The target is single-stranded DNA-binding protein.

Target sequence: MNALKNKVQLIGNLGQDPEIVNMDNGNKLAKFSIATTETYKNAQGERVDDTQWHNVVAWGKTAEIVENYLTKGKQVAVEGKLTHRSYETKEGEKRYITEVRCNELLMLGK

Starting binder sequence: GLSPREVVREARRRAARAFGRSQQRLAERNGLAPVDEEAAAEMFNDSVSEETIERLIDAGVDAFEEYVGPAATDTIEVFRDFFEEYERARR

The predicted pose of the binder on its target:
């Protein structure tokens, strides 16, 4: 499969409304996070939830769809790739962020 | 032939249908619930205006591909089919 080098597929729910940034060149950026939850049994046989948060970014037409249709709690399927970047804070600290660059997005549910 | 406005409208309509088909294929290959292709096309139309399509046609293939994403090959082909028609209609 041509995408095996860097492919991410996630199904989860939005933690808050997306952040939308309209760029000077007319392009659009949407930023949101989704929660994925895995349930397992601990040593005592009790069900425990493990929730992971994933930063997702979308550009262009996908960003416009996100702006129009995604709100807190909405369940989505995301297909994209992992990206890693760094930046420097005002205090000079280097920070690292991992984001999923969304190539395809599908709304789940009603 | 079509006027420039009619070319843009037709390109958008075809792009919306291509998006709907892409959404359905995405759901199918991942074993997810079936997608209503017409509803997906409506989402595209609600989000992508004729003004946006006109701007992308004017900016050319590279700008359009960046906007729709490289995985949207059907949608990219729609743009290519209409690029020459739009230029001819403007003359």
């Amino acid at each position: 499969m041509n995408a095996l080098k860097n492919k991410v597929q996630l199904i989860g729910n939005l933690g808050q409304d997306p952040e939308i940034v309209n760029m000077d060149n007319g392009n659009k950026l949407a930023k949101f996070s989704i929660a994925t939850t895995e349930t397992y049994k601990n040593a005592q046989g009790e069900r425990v939830d493990d929730t992971q948060w994933h930063n997702v970014v979308a550009w262009g037409k996908t960003a416009e769809i996100v702006e129009n249709y995604l709100t807190k709690g909405k369940q989505v399927a995301v297909e994209g790739k992992l990206t890693h970047r760094s930046y420097e804070t005002k205090e000079g600290e280097k920070r690292y962020i991992t984001e999923v660059r969304c190539n395809e997005l599908l709304m789940l549910g009603k | 032939g079509l006027s420039p406005r009619e070319v843009v409208r037709e390109a958008r309509r075809r792009a919306a249908r291509a998006f709907g088909r892409s959404q359905q294929r995405l759901a199918e290959r991942n074993g997810l619930a079936p997608v209503d292709e017409e509803a997906a096309a409506e989402m595209f139309n609600d989000s992508v205006s004729e003004e946006t399509i006109e701007r992308l046609i004017d900016a050319g293939v590279d700008a359009f591909e960046e906007y729709v994403g490289p995985a949207a090959t059907d949608t990219i082909e729609v743009f290519r089919d209409f690029f020459e028609e739009y230029e001819r209609a403007r003359r």

All structures and binding outcomes described here are computed predictions, not laboratory measurements.

## Variant 1: I57L

The binder's I57 lies in helix 3 and has no lasting contact with the target. In the I57L variant, predicted recognition of the target is better than in the starting binder, and this variant becomes the working design.

L57 makes no lasting contact either, and a hydrogen bond from the backbone of binder V68 to target K61 disappears. The contacts do not explain the improvement.

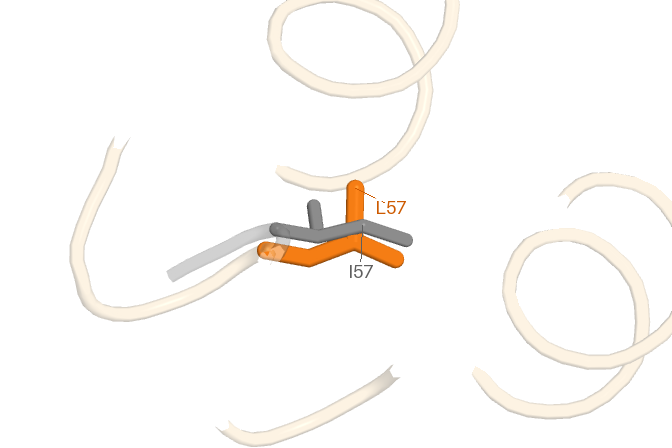
I57L is shown with the old side chain in gray and the new one in orange; target residues, blue in other close-ups, are too distant to appear. Throughout, dashed lines are the polar contacts of just the one model drawn; the discussion ignores those that don't recur across predictions.

## Variant 2: F19M

F19, in binder helix 1, rests its aromatic ring against target K61 and I65. In this model, F19M appears to leave the binder worse at binding the target, so F19 stays.

Methionine reaches the same two residues. Elsewhere, binder S22 gains a hydrogen bond to target E104, while binder L32 and M43 meet target L108 and I65, respectively. These additions bring no net benefit, perhaps because a slender, flexible chain fills the site less firmly than a ring.

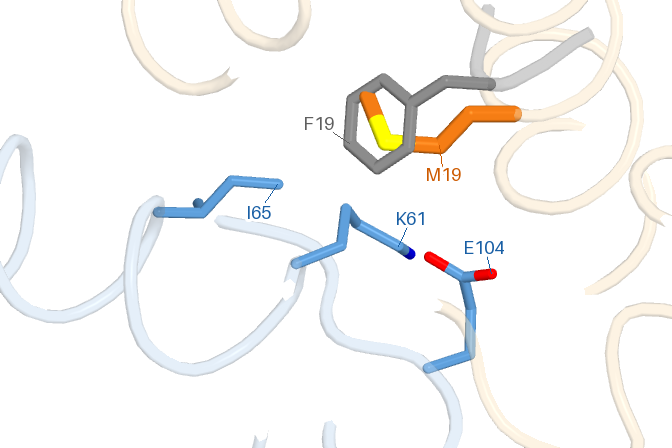
F19M is shown with target K61, I65 and E104.

## Variant 3: S47H

S47, in binder helix 2, lies against target E64 and I65 and forms a hydrogen bond with N68 of the same target helix. After S47H, the binder is predicted to hold the target far more loosely than the working design does, and the substitution is set aside.

The variant cannot be placed reliably on the target. An imidazole ring probably needs more room than serine's close approach allows.

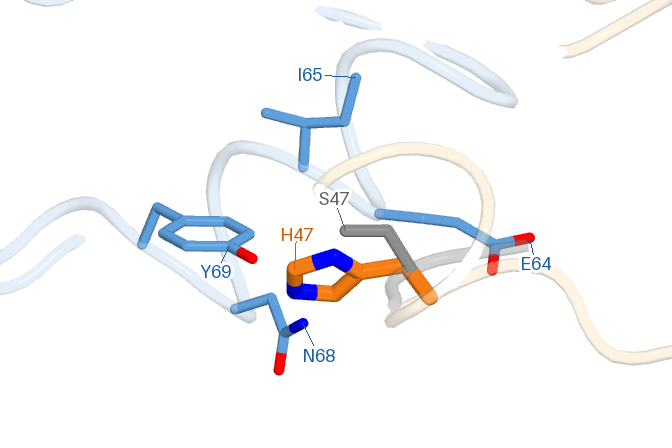
S47H is overlaid on the working design's pose, beside target E64, I65, N68 and Y69.

## Variant 4: M43F

M43 extends from binder helix 2 to a hydrophobic patch formed by target Y69 and M107. Computed binding of the M43F variant is much weaker than that of the working design, which keeps its methionine.

No dependable bound structure emerges. Since both side chains are nonpolar, shape is the likely difficulty: methionine can bend to fit between its neighbors, whereas a phenyl ring is broad and rigid.

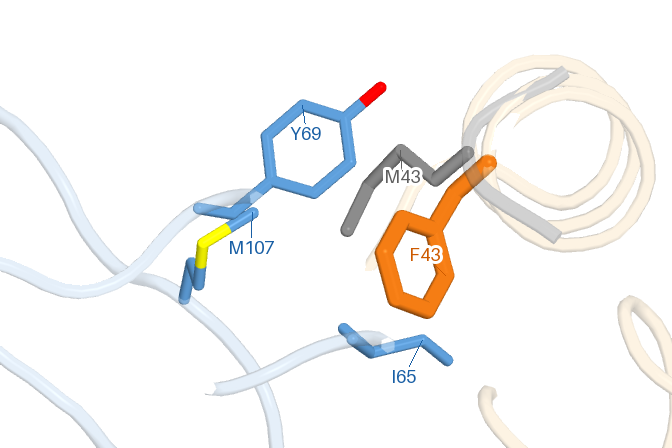
M43F is superimposed on the working design's pose, with target I65, Y69 and M107.

## Variant 5: F44D

F44, also in binder helix 2, only grazes target K61. When F44D is applied, contact with the target is expected to weaken sharply, and F44 is retained.

Aspartate might in principle pair with the lysine, but the model finds no convincing complex. With so little direct contact to lose, the result suggests that F44 supports the binder's own hydrophobic packing, where a charge would be costly.

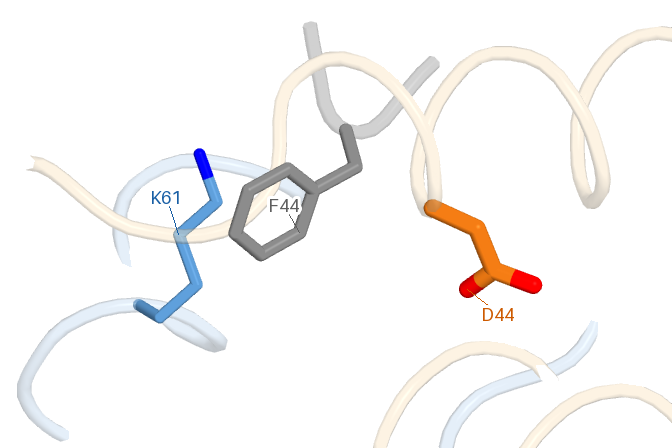
F44D is shown near target K61.

## Variant 6: S22T

S22, in binder helix 1, makes marginal contact with target E104. In the S22T variant, predicted recognition of the target is far poorer, so serine remains.

The bound arrangement is uncertain, and the original contact is too slight to explain so large a loss. Threonine keeps the hydroxyl but adds a methyl group on the β-carbon, which may crowd nearby atoms or make the helix less favorable.

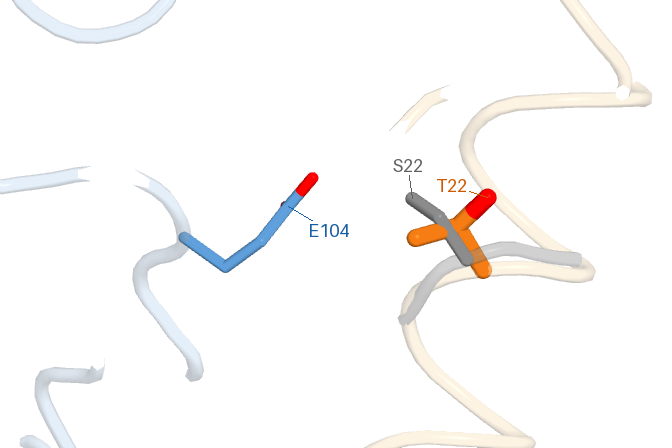
S22T is shown beside target E104.

## Variant 7: Q23M

Q23, in binder helix 1, forms a hydrogen bond with the backbone of target L105 and leans on the adjacent L106. In this model, Q23M appears to leave the binder much worse at binding the target, and it is not carried forward.

New contacts cannot be assigned with confidence. Methionine is about as long as glutamine but lacks its amide, so it would probably leave a polar backbone group on the target strand without a partner.

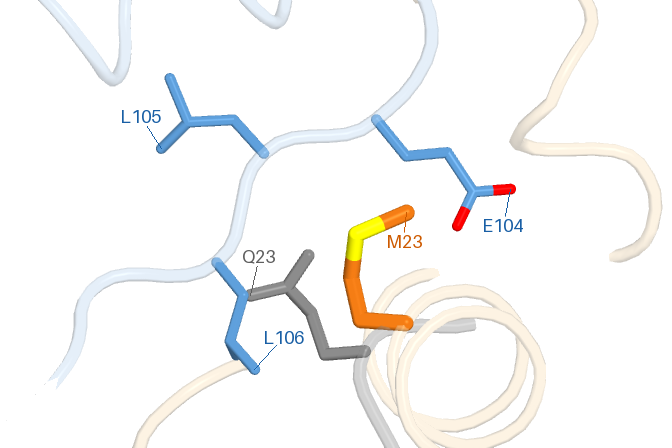
Q23M is laid onto the working design's pose, alongside target E104, L105 and L106.

## Variant 8: S47Y

This substitution puts tyrosine in place of binder S47, whose partners are target E64, I65 and N68. After S47Y, the modelled binder holds the target far more loosely than the working design does, and S47 stays.

The prediction yields no trustworthy placement. Tyrosine has a hydroxyl, as serine does, but carries it at the far end of a large ring that presumably cannot fit against the target helix.

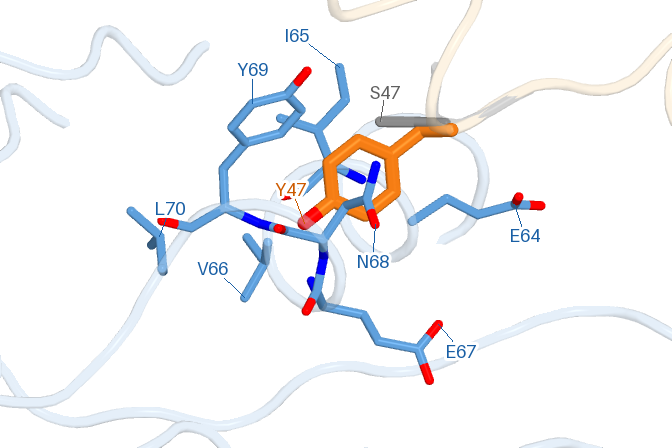
S47Y is overlaid on the working design's pose, with target residues E64 through L70.

## Variant 9: A27H

A27, in binder helix 1, just brushes target L106. Predicted binding of the A27H variant is much weaker than that of the working design, so alanine is kept.

How this variant would sit on the target is unresolved. A light contact need not mean there is spare room: alanine may suit this position because it lets helix 1 lie close to the target strand, an approach that histidine could block.

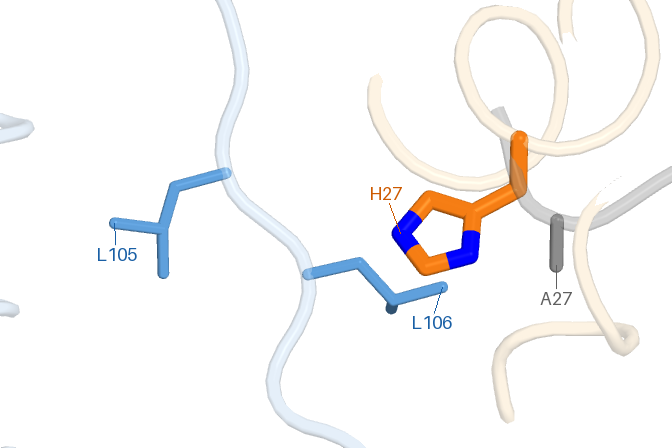
A27H is superimposed on the working design's pose, next to target L105 and L106.

## Variant 10: S47N

Here asparagine replaces binder S47, the serine that touches target E64 and I65 and hydrogen bonds to N68. When S47N is applied, the model indicates that contact with the target should weaken greatly. The working design is unchanged.

No well-defined complex is obtained. Asparagine can donate and accept hydrogen bonds and is only moderately larger than serine, which suggests a tight limit on size or geometry at this position.

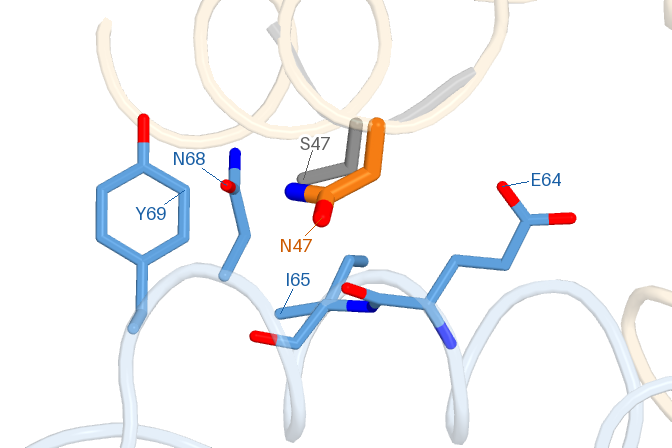
S47N is laid onto the working design's pose, among target E64, I65, N68 and Y69.

## Variant 11: F19K

Binder F19 covers target K61 and I65 with a nonpolar ring, and lysine brings a charged tip to the same place. In the F19K variant, computed recognition of the target is far poorer, and phenylalanine is retained.

The binder's position on the target becomes uncertain. A positive charge would plausibly be repelled by target K61 and poorly solvated beside target I65.

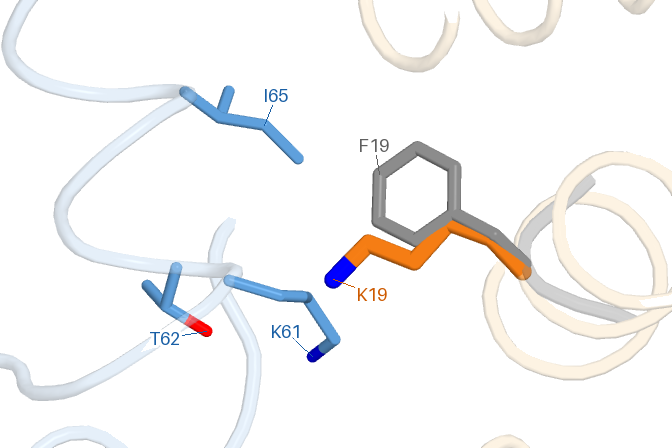
F19K is overlaid on the working design's pose, with target K61, T62 and I65.

## Variant 12: N30S

N30, toward the end of binder helix 1, forms a hydrogen bond with target Q9. In this model, N30S appears to leave the binder no better or worse at binding the target, and the working design keeps N30.

Serine also hydrogen bonds to target Q9, and binder L32 gains a contact with target I11. The two small polar side chains seem to do much the same job.

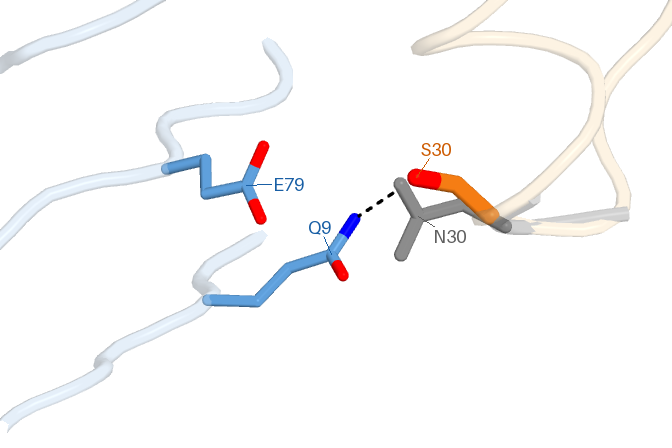
N30S is shown with target Q9 and E79.

## Variant 13: N30L

Leucine in place of binder N30 removes the side-chain amide at the position that hydrogen bonds to target Q9. After N30L, the binder is predicted to hold the target more tightly than the working design does. N30L is carried forward together with I57L.

L30 lies against target Q9 without the hydrogen bond. An exposed hydrogen bond competes with water and may be worth little, so nonpolar packing could more than replace it. Leucine also favors a helix more than asparagine or serine does.

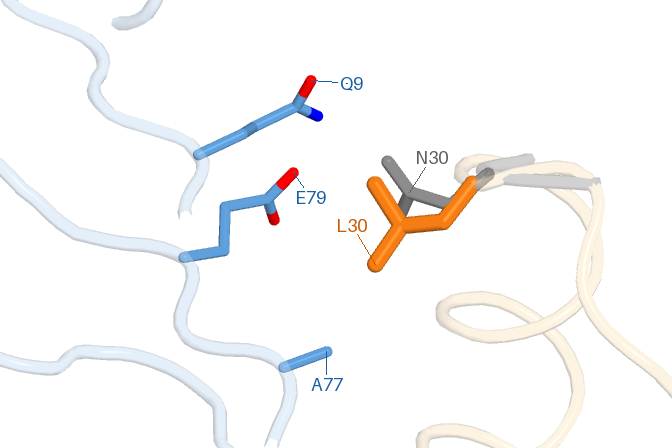
N30L is shown with target Q9, A77 and E79.

## Variant 14: S47E

Glutamate introduces length and negative charge where binder S47 meets target E64, I65 and N68. Modelled binding of the S47E variant is much weaker than that of the working design, and serine again remains.

There is no reliable structure from which to read contacts. Repulsion from target E64 may contribute, but histidine, tyrosine and asparagine also fare very poorly here, making excess size the simplest shared explanation.

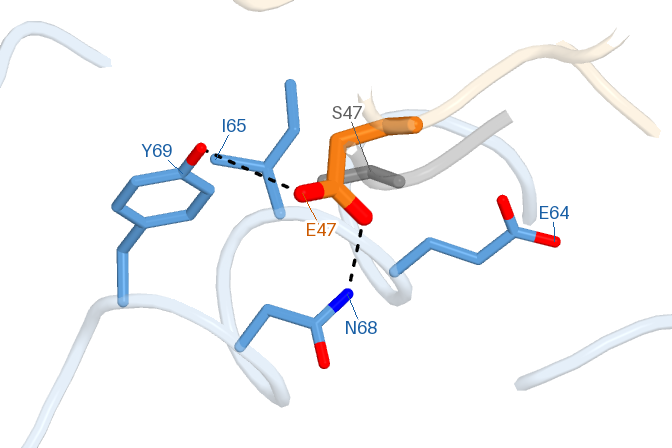
S47E is shown among target E64, I65, N68 and Y69.

## Variant 15: L26I

L26, in binder helix 1, nestles among E79, E104, L105 and L106 on the target's strands. When L26I is applied, contact with the target is expected to weaken, so leucine is kept.

Of those partners, I26 retains only E104, and a salt bridge that binder R29 makes with target E104 in the working design is lost. Moving the branch closer to the backbone probably withdraws bulk from where leucine meets the target.

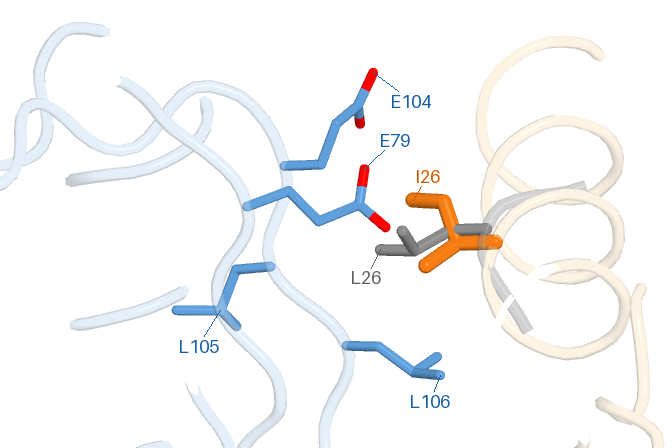
L26I is shown against target E79, E104, L105 and L106.

## Variant 16: F19L

A branched aliphatic group now replaces the ring of binder F19, which rests on target K61 and I65. In the F19L variant, predicted recognition of the target is intact, about level with the working design, which keeps F19.

L19 only skims target K61, I65 and E104. Binder S22 gains a hydrogen bond to target E104 and binder M43 reaches target I65, while binder R29 loses its salt bridge to E104. These shifts may offset one another. Aromaticity appears dispensable, and leucine may do better than methionine because it is less flexible.

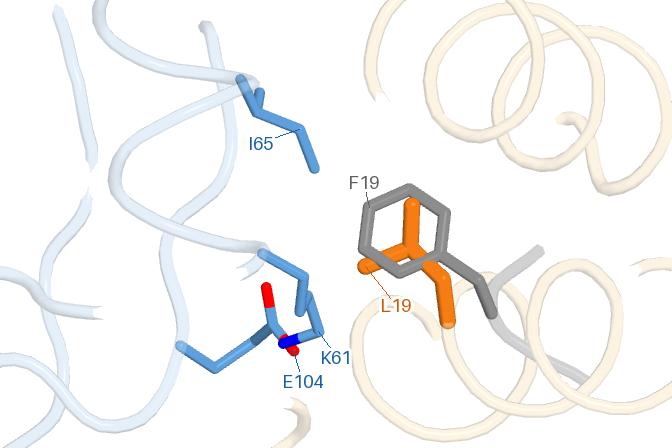
F19L is shown with target K61, I65 and E104.

## Variant 17: Q23V

Binder Q23 reaches the backbone of target L105 with a hydrogen bond and also touches target L106. In this model, Q23V appears to leave the binder far worse at binding the target, and glutamine stays.

No credible bound arrangement results. Valine is short and β-branched, unlike methionine, but neither can reproduce glutamine's hydrogen bond, which points to the amide as the important feature.

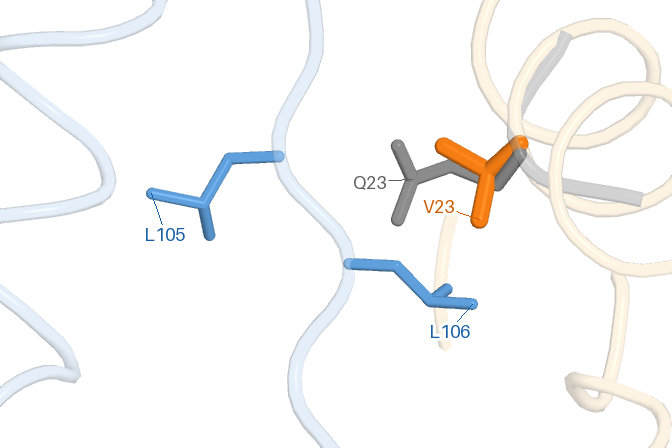
Q23V is superimposed on the working design's pose, beside target L105 and L106.

## Variant 18: T75E

T75, in binder helix 5, has no persistent contact with the target. After T75E, the binder is predicted to hold the target far more tightly than the working design does, and the substitution is adopted.

E75 forms a salt bridge with target K61. Glutamate has the reach and charge that threonine lacks, and it probably supplies a counter-charge for a lysine already flanked by binder F19, Y67 and V68. It may also suit the helix better.

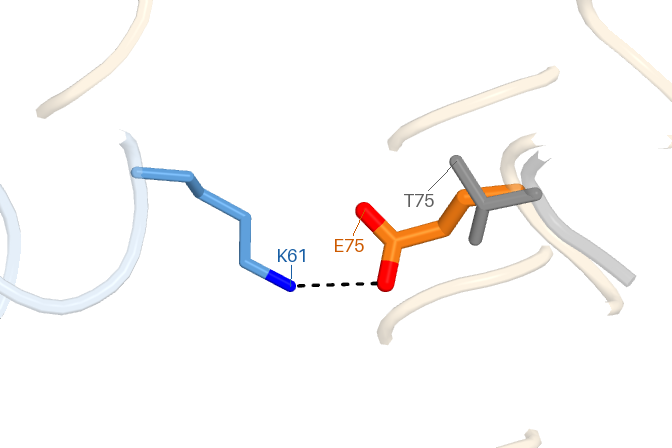
T75E is shown with target K61.

## What the predictions favor

The best design overall carries I57L, N30L and T75E. Its predicted binding is far better than that of the starting binder, and its interface is modelled with confidence.

Final binder sequence: GLSPREVVREARRRAARAFGRSQQRLAERLGLAPVDEEAAAEMFNDSVSEETIERLLDAGVDAFEEYVGPAATDEIEVFRDFFEEYERARR

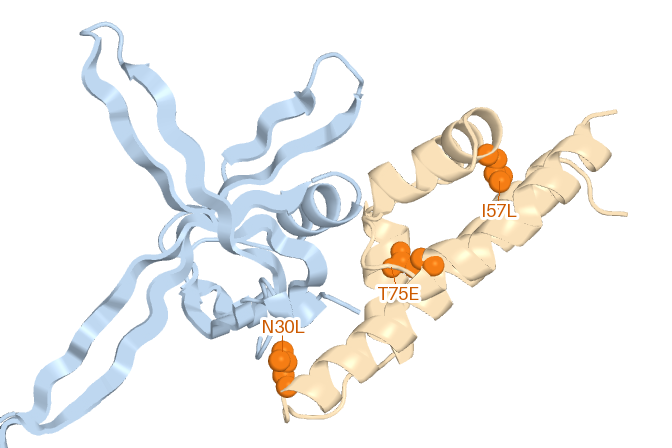
The whole final complex shows the target in pale blue, the binder in pale orange and the side chains changed by I57L, N30L and T75E as orange spheres.

Around target K61, the predictions favor nonpolar packing combined with a negative charge. Binder F19, F44, Y67 and V68 supply the packing and E75 the charge, while Y67 also hydrogen bonds to the K61 backbone and to target E64. Binder position 19 accepts phenylalanine or leucine. Further along the target helix, the favored binder residues are a small serine at 47 and a pliable methionine at 43.

On the target's strands, the predictions favor binder glutamine at 23 for its hydrogen bond to the backbone, and leucines at 26 and 30 for packing. Binder R29 adds salt bridges to target E79 and E104. Away from the interface, leucine is preferred to isoleucine at 57, for reasons the contacts do not reveal.

The binder changes that the predictions disfavor are added bulk at 22, 27 or 47, a phenyl ring at 43, β-branching at 26, loss of the amide at 23, aspartate at 44, and methionine or especially lysine at 19.